# Fitting a nanobody to a PIN domain

How does a binder grip a surface that is partly oily and partly charged? The target, a PIN domain-containing protein from Collinsella, poses that problem on a largely helical site. Its hydrophobic side chains invite close packing, while the polar groups beside them need partners to replace any water a binder displaces.

Target sequence: MYRLLLDTNVLLDFMVPERPESNAAVEVIRRCANGTDTGCVCAGSLKDAYYVACKYLGEQAARDFVRAFLDALNVIALDEATCRIAASSDEPDFEDAIIRATAENMRANLILTRDERAYERSAVRAITPQRFVDLFC

Starting nanobody: EVQLVESGGGLVQTGGSLRLSCTASGSINSFFLIGWYRQVPGTQYELVAGIIGRVRTIYEDSVKGRFTISRDNAKNTLYLQMNSLKPEDTGMYYCAGEAKGSELDSWGQGTQVTVSS

The two are predicted to dock like this:
């Protein structure tokens, strides 16, 4: 049982079968849905995934994917305190700073991301979905 | 408890086709994952094809392009269209689902698929 924070790309990998990490993202989200792990996502990440999914899949499919994510994952609200932490962070990218702050605030065991280097400054370790599946599934 | 009942298995020659059906006693959309499993010799079950989150299909690599999963929500029925069958596809096929918040699956009794040379 792991407490996981999924970044936006993990959601996109779940949505798009052709993406290289798609199968790993599916296994991660399956484990979150069945209670094997506790999966979390920032509300901003849902919004971003919806936006991208509308462009590629159409609004109805994007909405259906959001419903699937709400069934499987806990959504973490973005509040002012988190934004202030992120704005004062040494992270170059503000979205990454939000993810890092959220992961640390919720005491996640892992951040799941395709870009482990984006979170190398985080107190919470980042690994790829495929590495998570290989190590723990 | 949603019950699942498989049908459509049988004996078919290599290159042939079969269509499996799985009828649920309730809504198949109550499962976060519902799909078809086959038993690997020994004790291991493998997901052959599934629908996850009501929106995404998934397939084992060995069946991609040959098998198609589909559903009819009005009939609470899940289908597996199996084309270009090979002897390696021989096995017991189970319809199974995972509900939100549970590792416990609902399983059917299975339907036998036998592919002869």
């Amino acid at each position: 049982m792991y407490r996981l924070l999924l970044d936006t790309n993990v959601l996109l990998d779940f949505m798009v079968p052709e993406r290289p990490e798609s199968n790993a993202a599916v296994e991660v989200i399956r484990r979150c849905a069945n209670g094997t792990d506790t999966g979390c996502v920032c509300a901003g990440s849902l919004k971003d995934a919806y936006y991208v999914a509308c462009k590629y899949l159409g609004e109805q499919a994007a909405r259906d994917f959001v419903r699937a994510f709400l069934d499987a994952l806990n959504v973490i609200a973005l509040d002012e305190a988190t934004c202030r932490i992120a704005a004062s962070s040494d992270e170059p990218d503000f979205e990454d700073a939000i993810i890092r702050a959220t992961a640390e605030n919720m005491r996640a065991n892992l951040i799941l991301t395709r870009d482990e280097r984006a979170y190398e400054r985080s107190a919470v370790r980042a690994i790829t979905p495929q590495r998570f599946v290989d190590l723990f599934c | 408890e949603v019950q699942l009942v498989e049908s459509g298995g049988g004996l078919v020659q290599t290159g042939g086709s079969l269509r499996l059906s799985c009828t649920a006693s309730g809504s198949i959309n109550s499962f976060f994952l519902i799909g078809w499993y086959r038993q690997v010799p020994g004790t291991q079950y493998e997901l052959v094809a599934g629908i996850i989150g009501r929106v995404r299909t998934i397939y084992e690599d060995s069946v991609k392009g040959r098998f198609t999963i589909s559903r009819d929500n009005a009939k609470n029925t899940l289908y597996l269209q199996m084309n270009s069958l090979k002897p390696e596809d021989t096995g017991m096929y189970y319809c199974a689902g995972e509900a939100k918040g549970s590792e416990l699956d609902s399983w059917g009794q299975g339907t036998q698929v036998t592919v002869s040379s």

All structures and binding outcomes here are computed predictions, not laboratory measurements. Numbering runs sequentially along each chain, without an antibody scheme. Each variant is made from, and compared with, the best design so far: the incumbent.

## 1. Positions 32, 33 and 52

Q: What does p.Phe32Trp + p.Leu33Asp + p.Ile52Glu do?

A: It scores far below the starting design. Binder Asp33 forms a salt bridge with target Arg30, but Glu52 only grazes target Phe14, Val26 and Arg30, where isoleucine packed. Trp32 trades target Ile29 and Asp71 for Arg30, and CDR3 loses its backbone hydrogen bonds to target Ala33 and Asn34. A carboxylate plausibly suits the oily patch poorly.

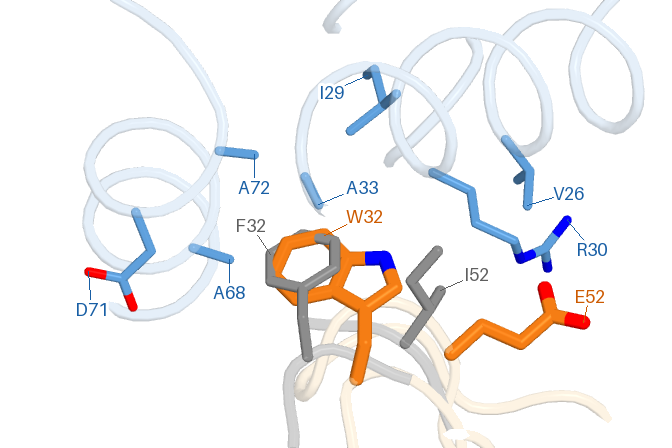
Binder p.Phe32Trp and p.Ile52Glu near target Val26, Ile29 and Arg30, with old side chains gray, new ones orange and target residues blue. In every panel, a dashed line is a polar contact in that particular model; the description keeps to bonds found in a majority of the models.

## 2. Positions 32, 99, 100 and 103

Q: How does p.Phe32Tyr + p.Ala99Lys + p.Lys100Tyr + p.Glu103Asp fare?

A: It is a much poorer predicted binder. In CDR1, Tyr32 keeps target Ala33 and Ala72 but loses Ile29, Ala68 and Asp71, perhaps because its hydroxyl fits badly there. In CDR3, Tyr100 adds packing on target Ala33 and a hydrogen bond to the Asp71 backbone, while Lys99 and Asp103 hold no steady contact.

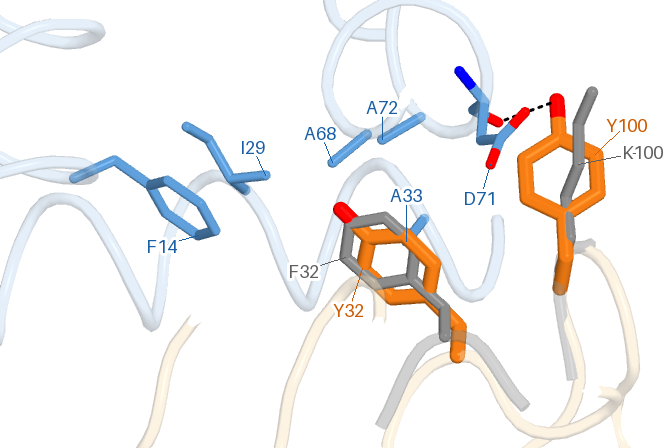
Binder p.Phe32Tyr and p.Lys100Tyr near target Ile29, Ala33, Ala68 and Asp71.

## 3. Positions 32, 33, 55 and 56

Q: What about p.Phe32Leu + p.Leu33Phe + p.Val55Gly + p.Arg56Lys?

A: This scores far below the incumbent, with no reliable placement on the target. In the incumbent's CDR2, Val55 packs on target Asp64 and Phe65, and Arg56 hydrogen-bonds to target Ser22 and the Phe14 backbone. Lysine keeps the charge but lacks arginine's broad array of donors, one possible cause among several.

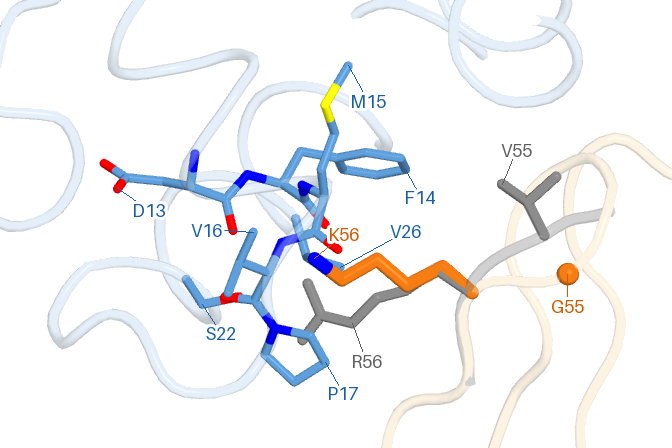
Binder p.Arg56Lys and p.Val55Gly, laid onto the earlier pose near target Phe14, Pro17 and Ser22.

## 4. Positions 55, 56, 98 and 103

Q: Where does p.Val55Leu + p.Arg56Phe + p.Glu98Phe + p.Glu103Lys land?

A: Far below the incumbent, without a dependable pose. Phenylalanine can reproduce neither binder Arg56's hydrogen bonds nor binder Glu98's salt bridge to target Arg30 and hydrogen bond to Asn34. Extra hydrophobic surface probably cannot replace those polar pairings.

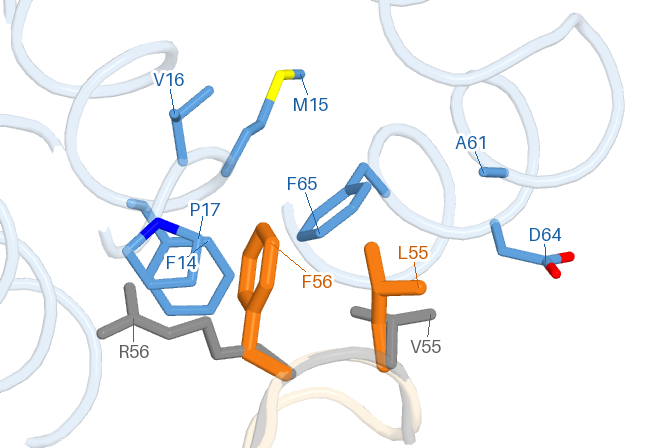
Binder p.Arg56Phe and p.Val55Leu, laid onto the earlier pose near target Phe14, Pro17 and Phe65.

## 5. Positions 56, 101 and 102

Q: What follows from p.Arg56Gly + p.Gly101Ser + p.Ser102Arg?

A: A much poorer predicted binder, whose position is uncertain. Glycine removes binder Arg56's side chain entirely. The incumbent's Gly101 and Ser102 bond backbone to backbone with target Ala33 and Asn34, so mutations there could also matter by reshaping the loop.

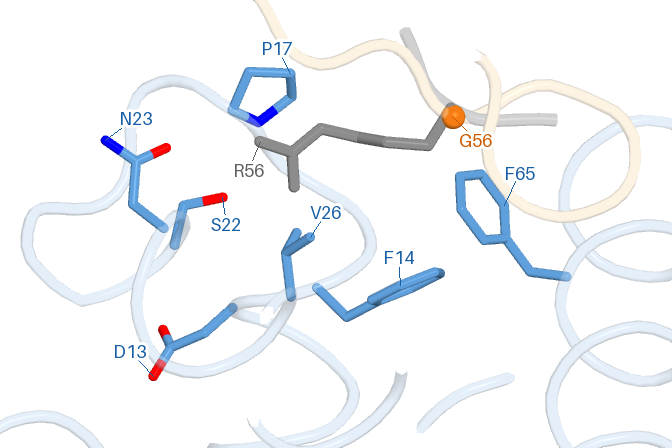
Binder p.Arg56Gly, laid onto the earlier pose near target Phe14, Pro17 and Ser22.

## 6. Positions 103 and 105

Q: How does p.Glu103Pro + p.Asp105Ala compare?

A: It scores above the starting design and becomes the incumbent. Binder Glu103 packed on target Asn34 and hydrogen-bonded to Thr36, whereas proline merely brushes both. Position 105 has no steady contact either way. The contacts do not explain the gain; a stiffer CDR3 or less negative charge might.

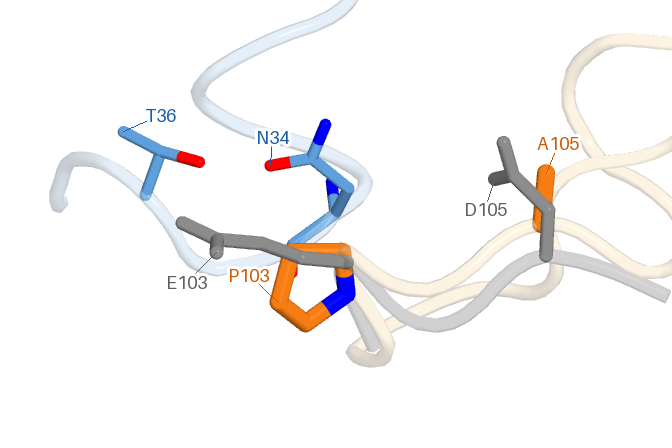
Binder p.Glu103Pro and p.Asp105Ala, shown with target Asn34 and Thr36.

## 7. Positions 52, 100 and 102

Q: What does p.Ile52Tyr + p.Lys100Arg + p.Ser102Asn bring?

A: A better predicted binder, so all three mutations carry forward. Binder Tyr52 covers target Phe14, Val26 and Arg30, where the incumbent's isoleucine missed Val26. Arg100 still packs on target Asp71, and Asn102 keeps the backbone bond to Asn34. Binder Phe32 gains target Phe14 and Arg30, and Pro103 settles on Asn34, though Arg56 leaves Phe65. Fuller packing may explain the gain, but no mutation is isolated.

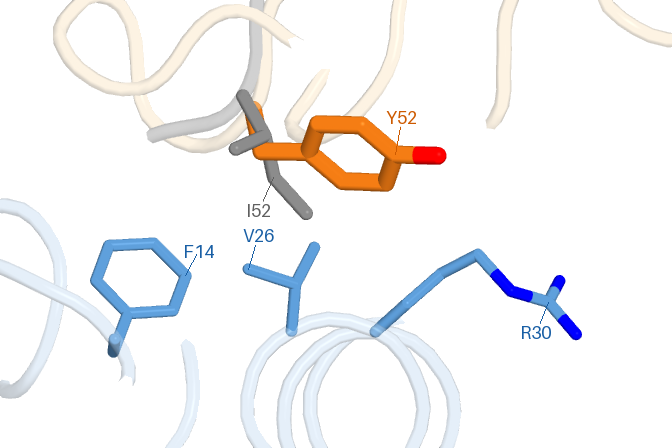
Binder p.Ile52Tyr beside target Phe14, Val26 and Arg30.

## 8. Positions 30 and 32

Q: What is the effect of p.Ser30Val + p.Phe32Trp?

A: The variant scores about level with the incumbent, which stays. Binder position 30 has no steady contact before or after. Trp32 adds packing on target Asp71 and hydrogen-bonds to the Ala68 backbone, which a phenyl ring cannot do, while binder Arg56 loses target Val26. An extra hydrogen bond need not improve a design.

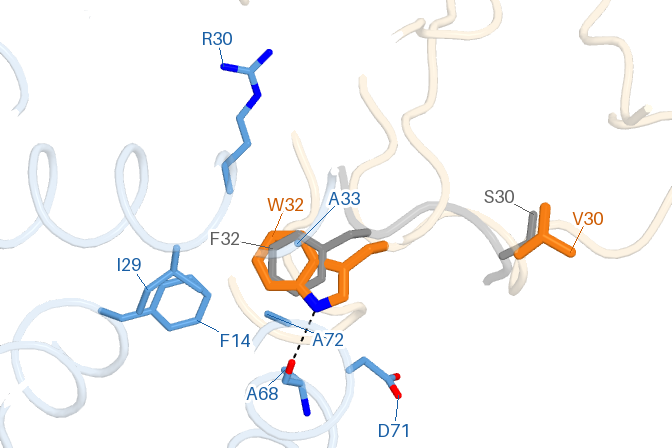
Binder p.Phe32Trp and p.Ser30Val, shown with target Ile29, Ala68 and Asp71.

## 9. Positions 29 and 33

Q: And p.Asn29Ser + p.Leu33Met?

A: Predicted binding is essentially unchanged, and neither mutation is kept. Binder position 29 remains without a steady partner. Met33 packs on target Arg30 as leucine did, suggesting that either nonpolar side chain will serve.

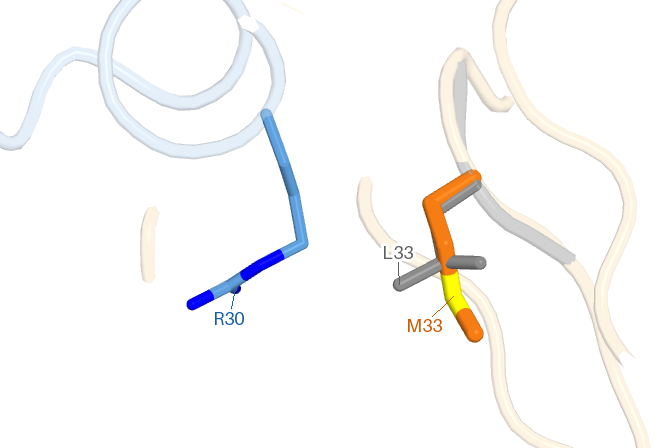
Binder p.Leu33Met beside target Arg30.

## 10. Positions 52, 53, 56 and 58

Q: What happens with p.Tyr52Arg + p.Gly53Phe + p.Arg56Gly + p.Ile58Lys?

A: It scores far below the incumbent and finds no trustworthy pose. Positive charges replace binder Tyr52 and Ile58, which both packed on target Val26, and Arg56's hydrogen bonds are forfeited. A ring replacing Gly53, which skimmed target Ala68, may also crowd the interface.

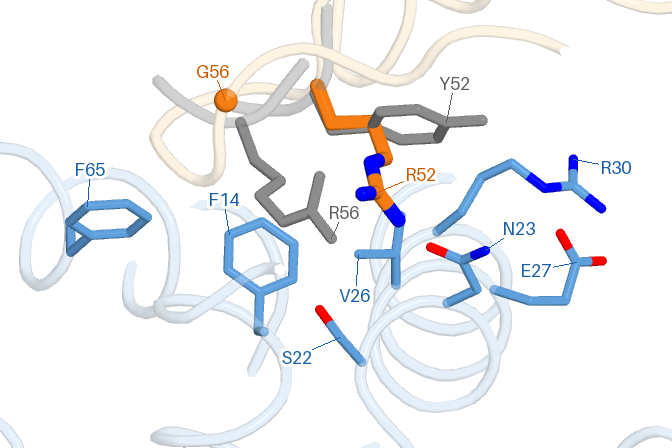
Binder p.Arg56Gly and p.Tyr52Arg, laid onto the earlier pose near target Phe14, Val26 and Arg30.

## 11. Positions 53 and 56

Q: How does p.Gly53Ile + p.Arg56Thr perform?

A: It is a far poorer predicted binder, with no convincing placement. Threonine is probably too short to span target Ser22 and the Phe14 backbone as binder Arg56 does. Isoleucine may separately strain CDR2 where glycine allowed a tight turn.

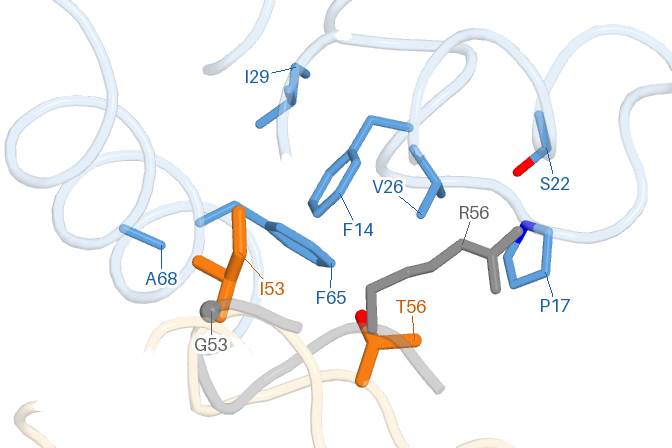
Binder p.Arg56Thr and p.Gly53Ile near target Phe14, Ser22 and Ala68.

## 12. Positions 32, 33, 54 and 104

Q: What comes of p.Phe32Trp + p.Leu33Met + p.Arg54Gly + p.Leu104Asp?

A: It scores above the incumbent and replaces it. Binder Trp32 again hydrogen-bonds to the target Ala68 backbone, and Met33 packs on Arg30. Gly54 gives up a salt bridge with target Asp71, and position 104 has no steady contact either way. Since Trp32 and Met33 each appeared in a level variant, the gain may come from the other mutations or the combination. The contacts do not settle it.

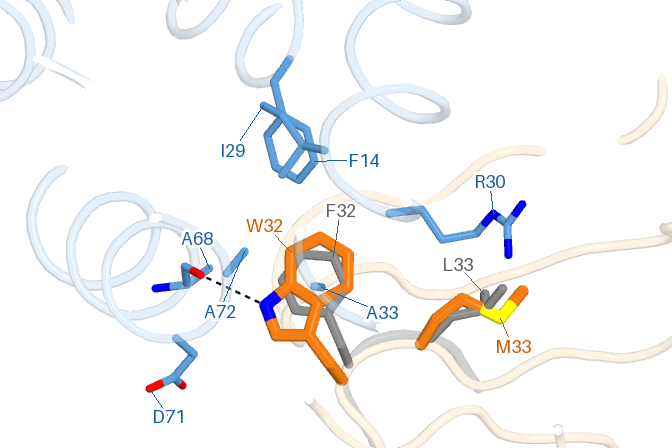
Binder p.Phe32Trp and p.Leu33Met near target Arg30, Ala68 and Asp71.

## 13. Positions 56 and 98

Q: What does p.Arg56Lys + p.Glu98Lys yield?

A: A much poorer predicted binder that cannot be placed reliably. The incumbent's Arg56 hydrogen-bonds to target Ser22, Asn23 and the Phe14 backbone, a network lysine is unlikely to match. Binder Lys98 would also face target Arg30 with a like charge, where glutamate formed a salt bridge.

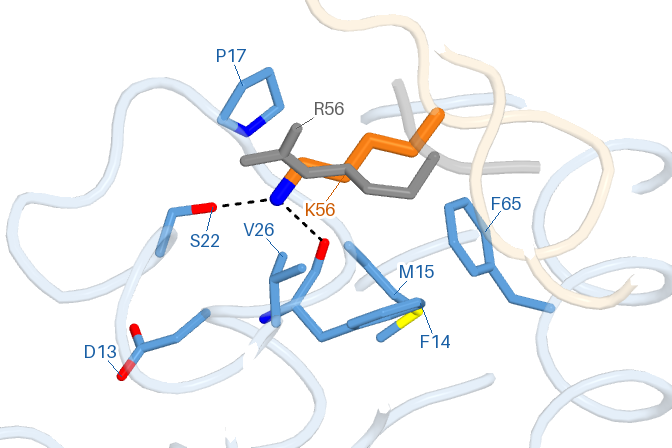
Binder p.Arg56Lys near target Phe14, Pro17 and Ser22.

## 14. Positions 32, 53 and 55

Q: Where does p.Trp32Gly + p.Gly53Lys + p.Val55Ser stand?

A: It scores far below the incumbent, and its pose is unresolved. Removing binder Trp32's ring likely leaves a gap over target Phe14, Ile29, Ala33 and Ala72. Ser55 offers target Phe65 less nonpolar surface than valine, and Lys53 adds bulk and charge near target Ala68.

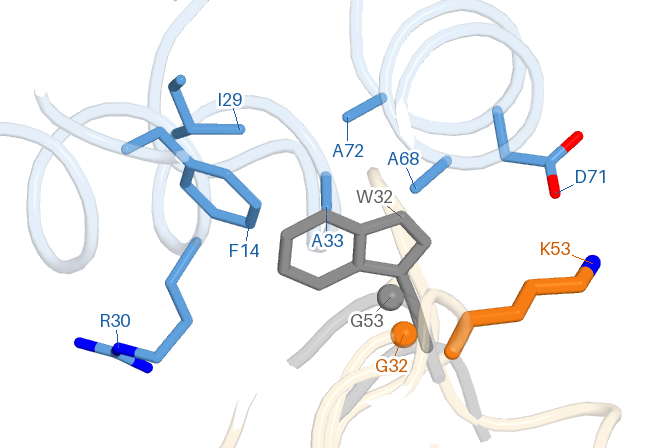
Binder p.Trp32Gly and p.Gly53Lys, laid onto the earlier pose near target Ile29, Ala33 and Ala68.

## 15. Positions 52, 58, 99 and 101

Q: What about p.Tyr52Val + p.Ile58Pro + p.Ala99Ser + p.Gly101Ser?

A: Predicted binding is much poorer. Binder Val52 reaches only target Phe14, and Pro58 loses Asn23 and Val26. Binder Met33 and Glu98 stop packing on target Arg30, and Arg56 leaves Val26, despite some new packing by Val55 and Arg56. Both serines preserve the earlier contacts, so uncovering target Val26 and Arg30 is the likelier cause.

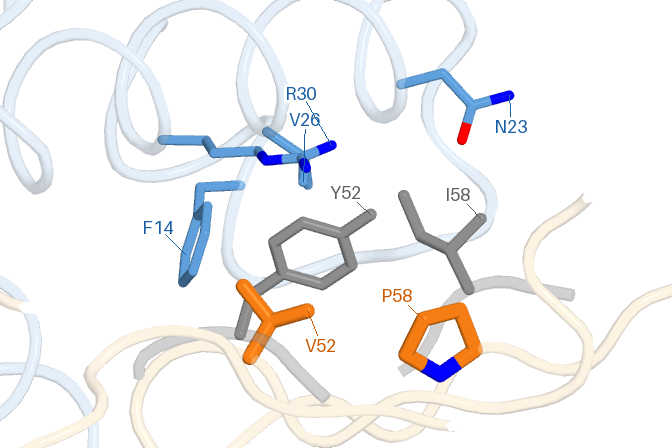
Binder p.Tyr52Val and p.Ile58Pro near target Phe14, Asn23, Val26 and Arg30.

## What this target wants

The best design is variant 12, which also carries the mutations of variants 6 and 7. It scores far above the start, with a confidently predicted interface.

Final nanobody: EVQLVESGGGLVQTGGSLRLSCTASGSINSFWMIGWYRQVPGTQYELVAGIYGGVRTIYEDSVKGRFTISRDNAKNTLYLQMNSLKPEDTGMYYCAGEARGNPDASWGQGTQVTVSS

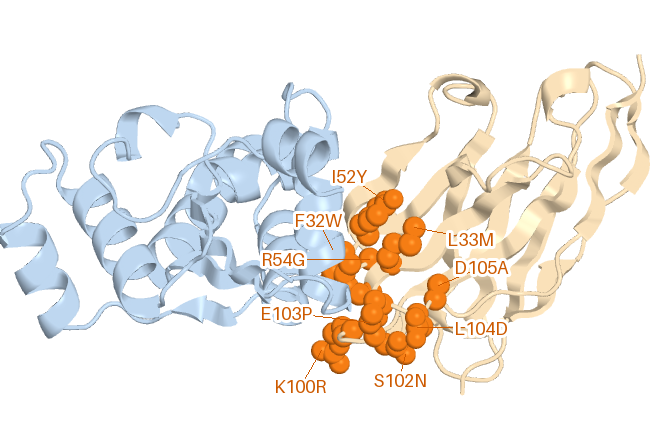
The final complex, target pale blue and binder pale orange, with side chains that differ from the start as orange spheres.

The predictions favor a hydrophobic center. Binder position 32 takes tryptophan or phenylalanine over target Phe14, Ile29, Ala33 and Ala72. Binder Tyr52 and Ile58 cover target Val26, Val55 meets Phe65, and leucine or methionine at 33 lies against Arg30.

Around that center, they favor matched polar partners. Binder Arg56 bonds to target Ser22, Asn23 and the Phe14 backbone, Glu98 pairs with Arg30, and Arg100 with Asp71. The backbone of binder residues 101 and 102 bonds to target Ala33 and Asn34.

The predictions argue against shrinking the aromatics, putting a charge at binder position 52, or replacing Gly53, Arg56 or Glu98. Every variant altering one of those last three loses its pose, although always with other mutations present, so each individual requirement remains an inference.